User: I have a nanobody designed against a DUF1476 domain-containing protein from Phycisphaerae.

The target sequence is MSESGFERREEGFEAKFHAEGDQKFRLEMRRDKLFAQWVSGQLELSGEDAEAYAKTVIRADLQEPGDQDVIAKVQADLAAKGIEISAAELQEELDLCAEDAAAENG

The starting nanobody is QVQLQESGGGLVQAGGSLRLSCVASGRLDPNSLLVWFRQAPGKERKFVAAIDNVGTSYAESVKGRFTISRDNAKNTVHLQMNSLKPEDTAVYYCHSLDIKNGESYWGKGTQVTVSS

A model of the two together, with the target as the first chain:
Amino acid sequence: MSESGFERREEGFEAKFHAEGDQKFRLEMRRDKLFAQWVSGQLELSGEDAEAYAKTVIRADLQEPGDQDVIAKVQADLAAKGIEISAAELQEELDLCAEDAAAENG
Amino acid sequence: QVQLQESGGGLVQAGGSLRLSCVASGRLDPNSLLVWFRQAPGKERKFVAAIDNVGTSYAESVKGRFTISRDNAKNTVHLQMNSLKPEDTAVYYCHSLDIKNGESYWGKGTQVTVSS
């Protein structure tokens, strides 16, 4: 059943849905950027190398819902450099980055 | 301000191929993250593929079948979709994220329908 008014409300709902999803998406990407900056420090990366690393972290987060993919990727990267940080510790840092991302947006 | 426009969707039989394009109205920062998402009716939007100047990533469900690519000279990103399945039916959205300043833009979507 489609009516002009219903179709306009549905389009408005989709526009609002995209705007809300965009905000959540941007906050998650900002969190991931902050997290990648912290990890880059552990890996002794700077400048363009740190920026490139941040992109790899963001893409890992996109592959599956939840934080497990990004934590697993970062843990493997650190381990490859001989740095052992537990998944729990990485999750704590990611949560702090999420708080920082939200505070900077406010 | 960047506006994104998707094209290339349509109806195709299972096993077929489609190539989606997303054109930006202004120049995209070469460092921007460009992403394809899709949304089936009544479902949440899901990641499909992403590309930036460092590399690409794919959702597990499309690896080996879909390929994302970028033509910076034309401000265009493409999604080559091969071996299509009915479960690939969705509206496909192009998204651009500038990682440095957090600006992001969504296209309006293009419908892909895969018949069995």
């Amino acid at each position: 059943m489609s009516e002009s008014g219903f179709e306009r409300r549905e389009e408005g709902f989709e526009a609002k849905f995209h705007a809300e999803g965009d905000q959540k998406f941007r906050l998650e990407m900002r969190r991931d950027k902050l997290f990648a900056q912290w990890v880059s420090g552990q890996l002794e990366l700077s400048g363009e190398d740190a920026e490139a690393y941040a992109k790899t972290v963001i893409r890992a987060d996109l592959q599956e819902p939840g934080d497990q993919d990004v934590i697993a990727k970062v843990q493997a990267d650190l381990a490859a450099k001989g740095i052992e940080i537990s998944a729990a510790e990485l999750q704590e840092e990611l949560d702090l980055c999420a708080e920082d991302a939200a505070a900077e947006n406010g | 301000q960047v506006q994104l426009q998707e094209s290339g969707g349509g109806l195709v039989q299972a096993g077929g191929s489609l190539r989606l394009s997303c054109v930006a109205s202004g120049r995209l920062d070469p460092n921007s993250l460009l992403v394809w998402f899709r949304q089936a009716p009544g479902k949440e939007r899901k990641f499909v593929a992403a590309i930036d100047n460092v590399g690409t990533s794919y959702a597990e469900s499309v690896k080996g079948r879909f390929t994302i690519s970028r033509d910076n000279a034309k401000n265009t990103v493409h999604l080559q979709m091969n071996s299509l399945k009915p479960e690939d039916t969705a509206v496909y959205y192009c998204h651009s994220l500038d990682i440095k300043n957090g600006e992001s833009y969504w296209g309006k979507g293009t419908q892909v329908t895969v018949s069995s």

How does it sit on the target?

Model: All structures and outcomes here are computed, not measured. Numbering runs sequentially along each chain, without an antibody scheme.

The nanobody lies across a mostly helical surface. Its CDR2 meets target Lys55, Arg59 and Gln63, while CDR3 reaches target Phe25, Met29, Lys33, Glu51 and Ile58. The framework takes part too: Phe37 touches target Phe25, Phe47 covers target Leu62 and Gln63, and Trp106 hydrogen-bonds to target Asp22. We can compare each candidate with the best design so far, the reference.

User: Start with Leu97Tyr in CDR3, where the leucine rests on target Met29. How does it affect the binder?

Model: It probably outperforms the starting design, and it becomes the reference. Tyrosine keeps the contact with target Met29 and adds Phe25. An aromatic ring plausibly covers this hydrophobic patch more fully.

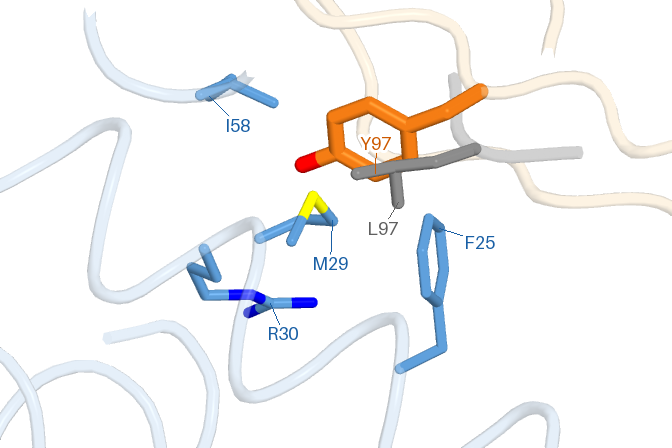
Leu97Tyr near target Phe25, Met29, Arg30 and Ile58, with the old side chain gray, the new one orange and target residues blue. These views use one predicted model apiece and draw its polar contacts as dashes; the discussion ignores those that don't recur across predictions.

User: Next are Leu33Ile in CDR1 and Ser57Thr in CDR2. Both old residues touch target Arg59; the serine also hydrogen-bonds to it and touches target Gln63. Does the pair weaken binding?

Model: It is predicted to strengthen it, so both changes carry forward. Ile33 lies against target Lys55 and Ile58 instead, Thr57 keeps the serine's contacts, and Tyr97 loses target Phe25. The beta-branched side chains may fit more snugly, but neither can be credited alone.

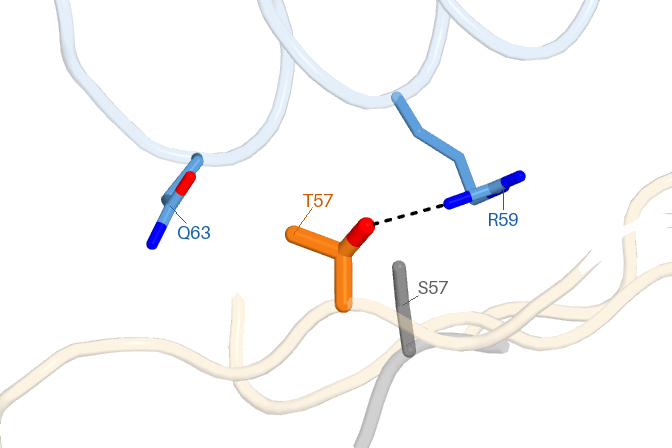
Ser57Thr beside target Arg59 and Gln63.

User: Gly102 in CDR3 only grazes target Arg26. Which binds more tightly, Gly102Asp or the reference?

Model: Neither; they look equivalent in the predictions, so the reference stays. The aspartate forms salt bridges with target Arg30 and Lys33, while binder residues 99 and 100 lose their packing on target Glu51. That loss may offset the gain, and exposed salt bridges often add little.

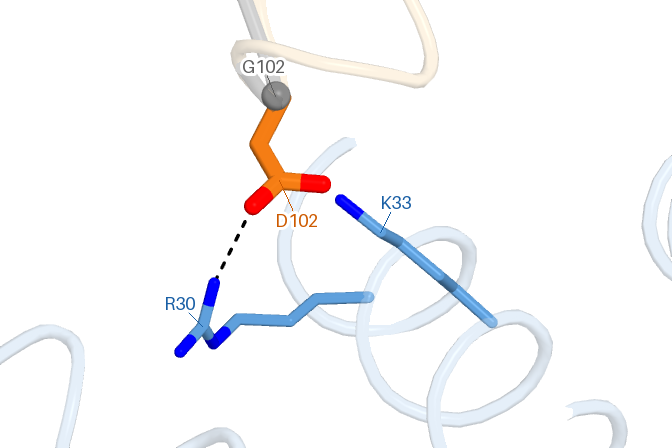
Gly102Asp with target Arg30 and Lys33.

User: Asp52 in CDR2 lies against target Lys55 and Arg59, forming a salt bridge with the arginine. Is the binder improved by Asp52Asn?

Model: It appears not; predicted binding worsens sharply, and no reliable bound arrangement emerges. Asparagine has nearly the same shape but no charge, which suggests that the carboxylate matters between these two basic residues.

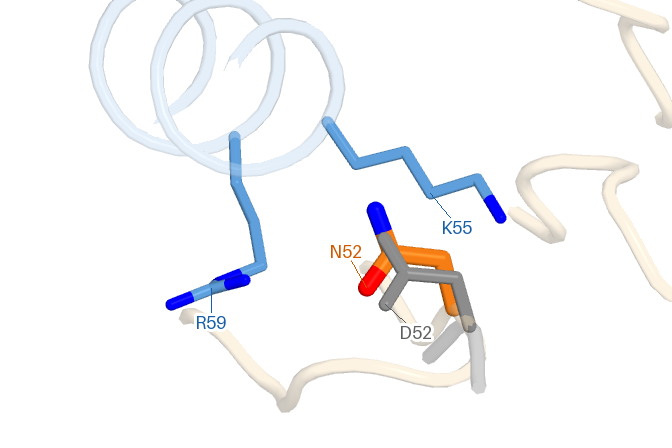
Asp52Asn next to target Lys55 and Arg59.

User: How should Ala50Ser with Asp52Pro rank? Both CDR2 residues currently contact target Arg59.

Model: Far below the reference in predicted binding, with the complex left uncertain. Proline removes the charge and constrains the backbone, while serine makes a small nonpolar contact polar. Losing the aspartate could be enough, so this says little about serine.

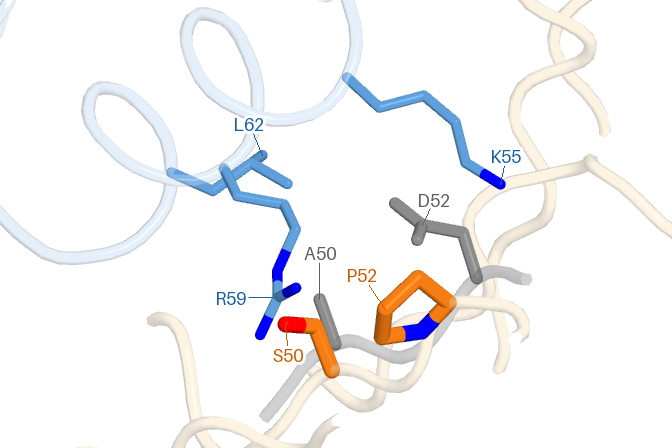
Asp52Pro and Ala50Ser near target Lys55, Arg59 and Leu62.

User: Evaluate Asp52Tyr with Ser104Met. The aspartate pairs with target Arg59, and the CDR3 serine hydrogen-bonds to target Asp22 and touches Arg26.

Model: This candidate probably underperforms the reference by a wide margin, and its placement on the target is unresolved. Both changes replace small polar groups with bulk. The missing salt bridge is a likely cause, though methionine's share is unknown.

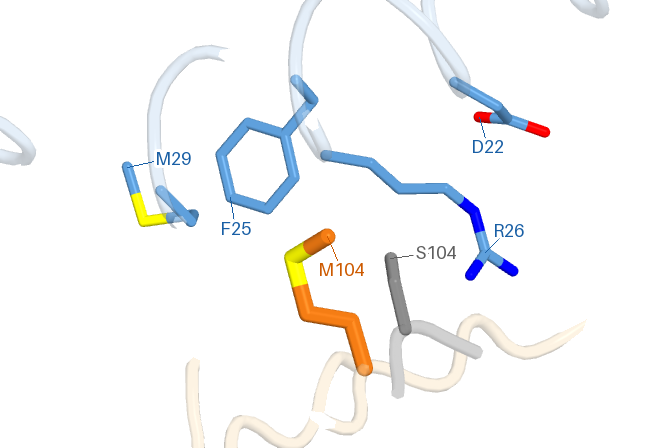
Ser104Met among target Asp22, Phe25, Arg26 and Met29.

User: Would Gly55Val with Tyr97Arg make a weaker binder? The CDR2 glycine just brushes target Arg59, and the tyrosine sits on target Met29.

Model: Yes, a much weaker one is predicted. Val55 contacts target Arg59, and Arg97 touches target Met29 and Leu62. Binder Glu103 gains a salt bridge with target Arg26, but Phe37 shifts from target Phe25 to Leu62, and Ala50 and Asp52 stop packing against target Arg59. Valine may distort CDR2, arginine may suit the hydrophobic patch poorly, or both.

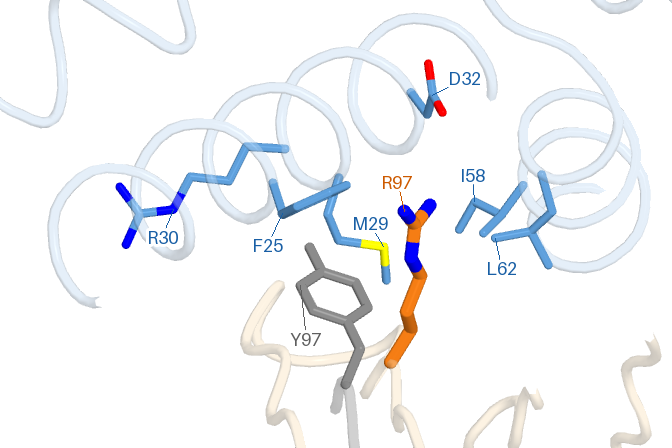
Tyr97Arg with target Phe25, Met29, Arg30, Asp32, Ile58 and Leu62.

User: Asn101 in CDR3 has no consistent contact with the target. Compare Asn101Leu with the reference: which binds more tightly?

Model: They are predicted to bind about equally, and the reference stands. Leucine finds no lasting partner either, so its hydrophobic surface probably goes unused. Binder Lys100 loses a backbone hydrogen bond to target Lys33 at no apparent cost.

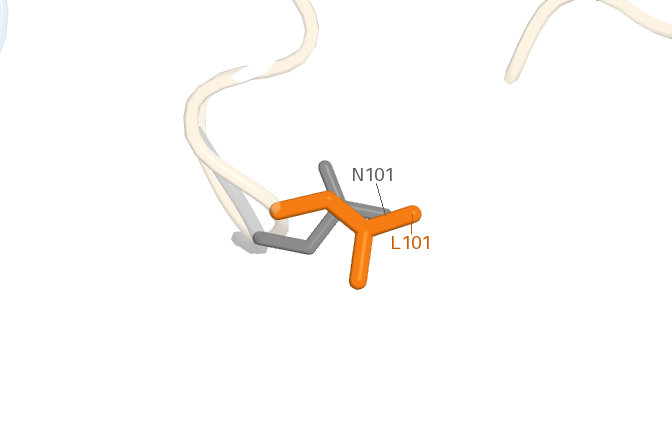
Asn101Leu, with no target residue close enough to be drawn.

User: Does Ser104Thr improve the binder? That serine bonds to target Asp22 and lies against Arg26.

Model: It appears not; predicted binding hardly moves, so serine stays. Threonine still touches target Arg26 and hydrogen-bonds to it in place of Asp22, while binder Asn31 gains contact with target Glu51. This looks like an even exchange of polar partners.

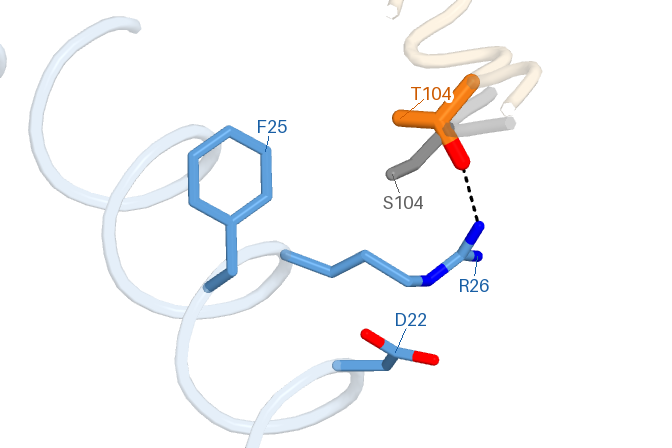
Ser104Thr near target Asp22, Phe25 and Arg26.

User: Where does Ile33Val with Val54Leu rank? The isoleucine meets target Lys55 and Ile58, and the CDR2 valine meets target Ala52.

Model: Far below the reference, by prediction. Leu54 keeps target Ala52 and adds Lys55, but Val33 makes no stable contact. Binder Ala50 also loses target Arg59, and Ile99 loses target Glu51. Shortening residue 33 may leave a gap, although the larger leucine could also displace CDR2.

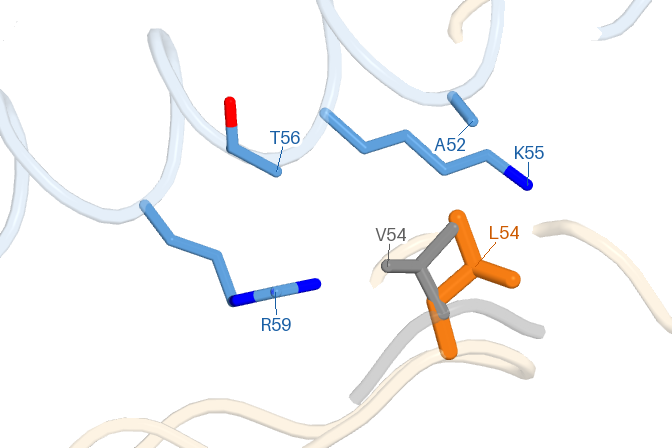
Val54Leu beside target Ala52, Lys55, Thr56 and Arg59.

User: Binder Thr56 in CDR2 makes a backbone hydrogen bond to target Arg59. What does Thr56Tyr do?

Model: It probably matches the reference and is not carried forward. The backbone bond persists and the ring adds no contact, so the side chain seems to matter little.

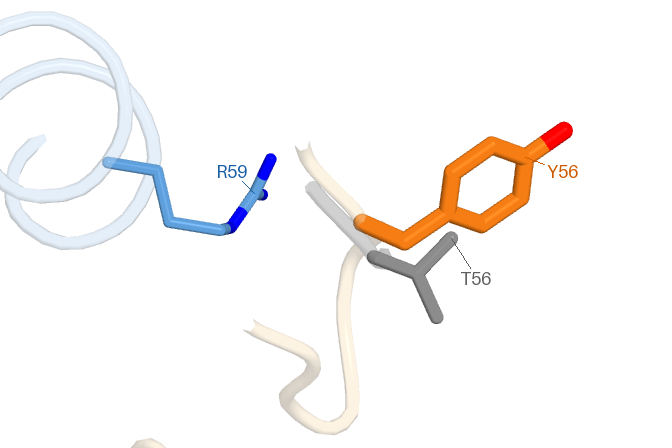
Thr56Tyr with target Arg59.

User: Does Asp52Thr weaken binding? It replaces the aspartate that touches target Lys55 and pairs with Arg59.

Model: Yes, it is predicted to be weaker, though the drop is smaller than with asparagine. Threonine touches both residues and hydrogen-bonds to target Arg59. Other contacts shuffle: binder Lys100 gains a salt bridge with target Glu51, while Ile33 loses target Lys55 and Ala50 loses target Arg59. A hydroxyl seems to be only a partial substitute for the charge; why it fares better than an amide is unclear.

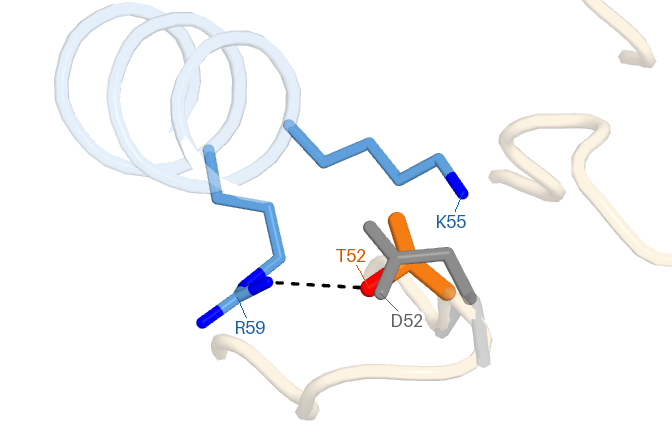
Asp52Thr alongside target Lys55 and Arg59.

User: Take Thr56Ile with Ile99Val. Binder Thr56 has that backbone bond to target Arg59. Ile99 in CDR3 touches target Lys33, Glu51, Ala54, Lys55 and Ile58, with a backbone bond to Lys33. Does this candidate or the reference bind more tightly?

Model: Neither has a predicted edge, so the reference is kept. Ile56 only skims target Arg59, and binder Lys100 loses target Glu51. Val99 retains just target Lys33, including the bond, and Ile58. Those may be the contacts that count most at this position.

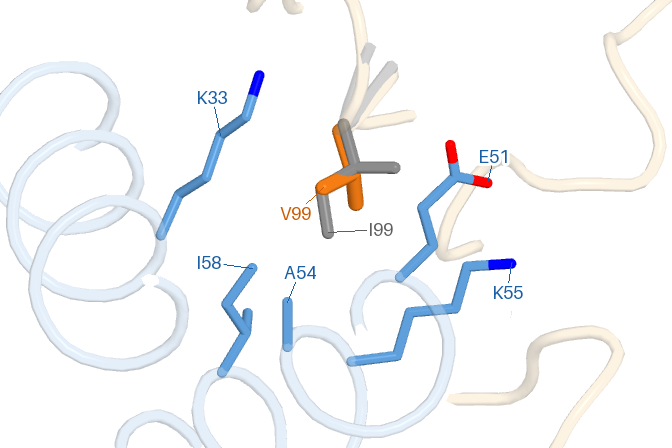
Ile99Val among target Lys33, Glu51, Ala54, Lys55 and Ile58.

User: Is the binder improved by Gly55Asn, at the glycine that brushes target Arg59?

Model: It appears not; modelled binding is far worse. Asparagine contacts target Arg59, but binder Ala50 and Asp52 lose their packing there, and Val54 leaves target Ala52. New bonds from binder Tyr97 to the backbone of target Met29 and from Glu103 to target Arg26 do not compensate. The Gly55Val candidate showed the same losses at Arg59, suggesting that the loop needs glycine's small size or flexibility.

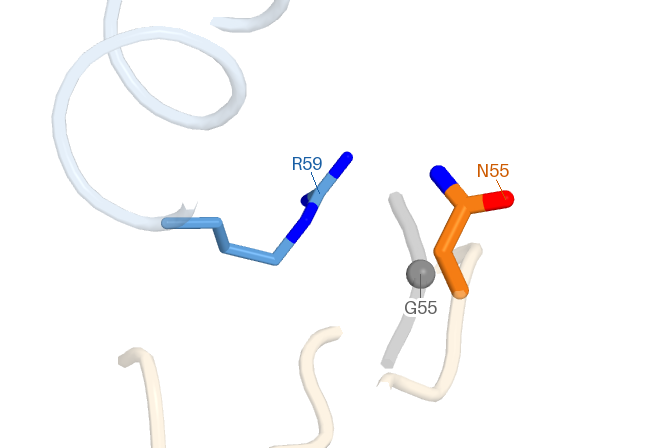
Gly55Asn next to target Arg59.

User: Rank Asp52Met with Val54Ile. The aspartate pairs with target Arg59 and touches Lys55, and the valine rests on target Ala52.

Model: Its predicted binding falls far below the reference. Met52 touches only target Arg59, without a salt bridge. Ile54 moves onto target Lys55, Thr56 and Arg59, making a backbone bond to the arginine, while binder Ile33, Phe47 and Ala50 each lose a contact. Hydrophobic packing seems unable to replace the charge pair, though the larger residue 54 may share the blame.

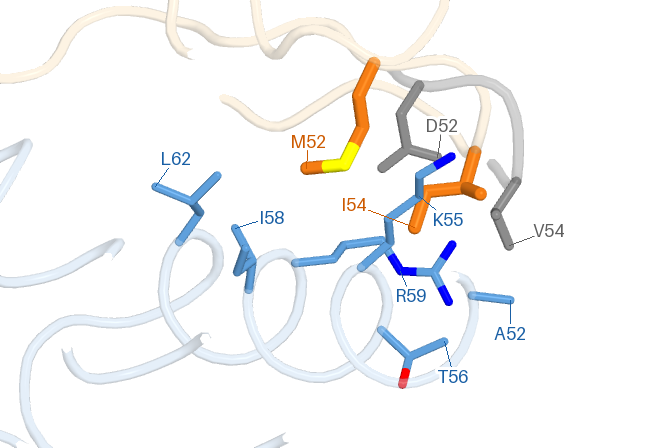
Val54Ile and Asp52Met with target Ala52, Lys55, Thr56, Ile58, Arg59 and Leu62.

User: Evaluate Ile33Pro with Thr57Val. The isoleucine lies on target Lys55 and Ile58; the threonine hydrogen-bonds to target Arg59 and touches it and Gln63.

Model: It probably underperforms the reference badly, and no dependable binding mode is found. Proline may disturb the backbone, and valine lacks the hydroxyl that serine and threonine offer. Either could be responsible.

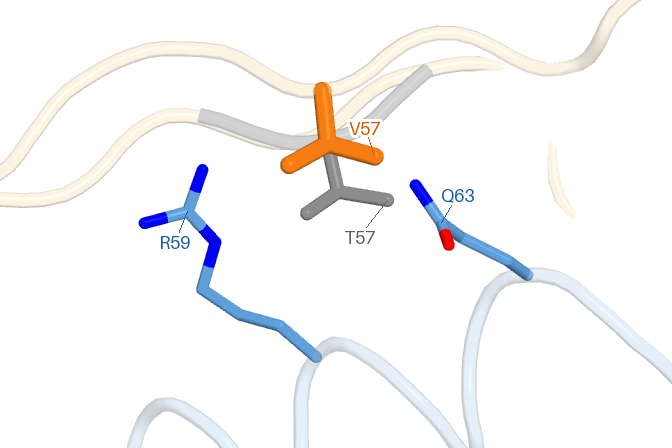
Thr57Val near target Arg59 and Gln63.

User: Is Asp52Tyr with Ile99Trp a weaker binder? It replaces the partner of target Arg59 and the isoleucine nestled between target Lys33 and Ile58.

Model: Yes, it is expected to be much weaker, with no convincing docked structure. Tryptophan may crowd its site, but every candidate lacking Asp52 has fared worse, so its own effect is unknown.

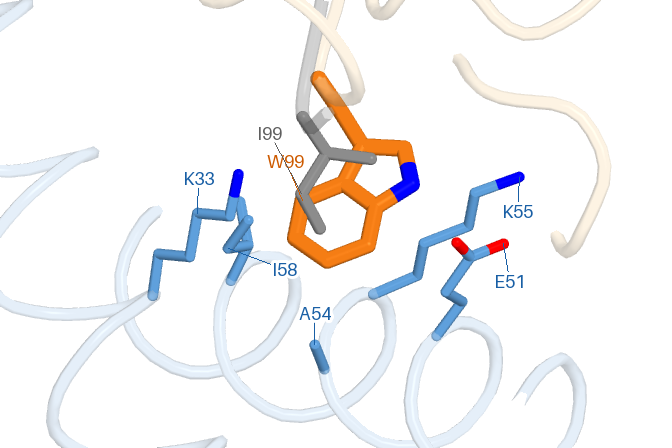
Ile99Trp with target Lys33, Glu51, Ala54, Lys55 and Ile58.

User: Consider Asn31Ser with Lys100Arg. The CDR1 asparagine hydrogen-bonds to target Lys55. The CDR3 lysine touches target Glu51 and makes a backbone bond to Lys33. Which binds more tightly, this or the reference?

Model: This candidate is predicted to, and it becomes the reference. Ser31 holds target Lys55 through a backbone hydrogen bond. Arg100 gives up the bond to target Lys33 but forms a salt bridge with Glu51. Its broad guanidinium group may pair more readily with that carboxylate, although the serine could contribute too.

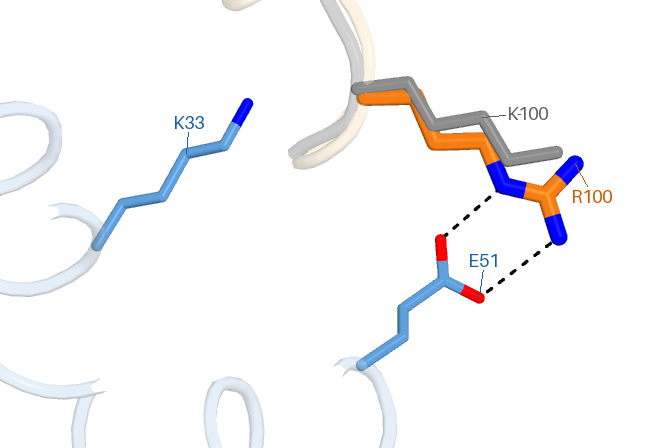
Lys100Arg beside target Lys33 and Glu51.

User: Which design is best overall?

Model: That last one, which carries Asn31Ser, Leu33Ile, Ser57Thr, Leu97Tyr and Lys100Arg. It is predicted to bind far better than the starting design, with a confidently modelled interface.

Its sequence is QVQLQESGGGLVQAGGSLRLSCVASGRLDPSSILVWFRQAPGKERKFVAAIDNVGTTYAESVKGRFTISRDNAKNTVHLQMNSLKPEDTAVYYCHSYDIRNGESYWGKGTQVTVSS

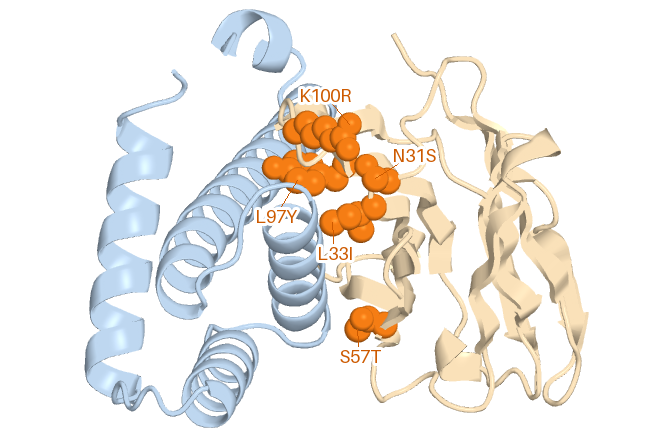
The whole final complex, with the target pale blue, the binder pale orange and side chains that differ from the start as orange spheres.

User: So what does this target want from a binder?

Model: Above all, the predictions favor a CDR2 fitted around target Lys55 and Arg59: a negative aspartate at binder position 52, glycine at 55, and probably a small hydroxyl side chain at 57. They favor tyrosine at 97 over target Met29, and aliphatic residues at 33 and 99 against target Ile58, with isoleucine at both in the best design. Framework aromatics Phe37, Phe47 and Trp106 complete the surface. Arginine at 100, facing target Glu51, is favored in combination with serine at 31.

Binder positions 56, 101, 102 and 104 tolerate some substitutions without predicted gain. The predictions argue against removing the charge at 52 or adding a side chain at 55 and, less certainly because those changes came in pairs, against shortening 33, enlarging 54 or putting arginine at 97. Extra contacts seem to be worth little when they loosen the fit around target Arg59.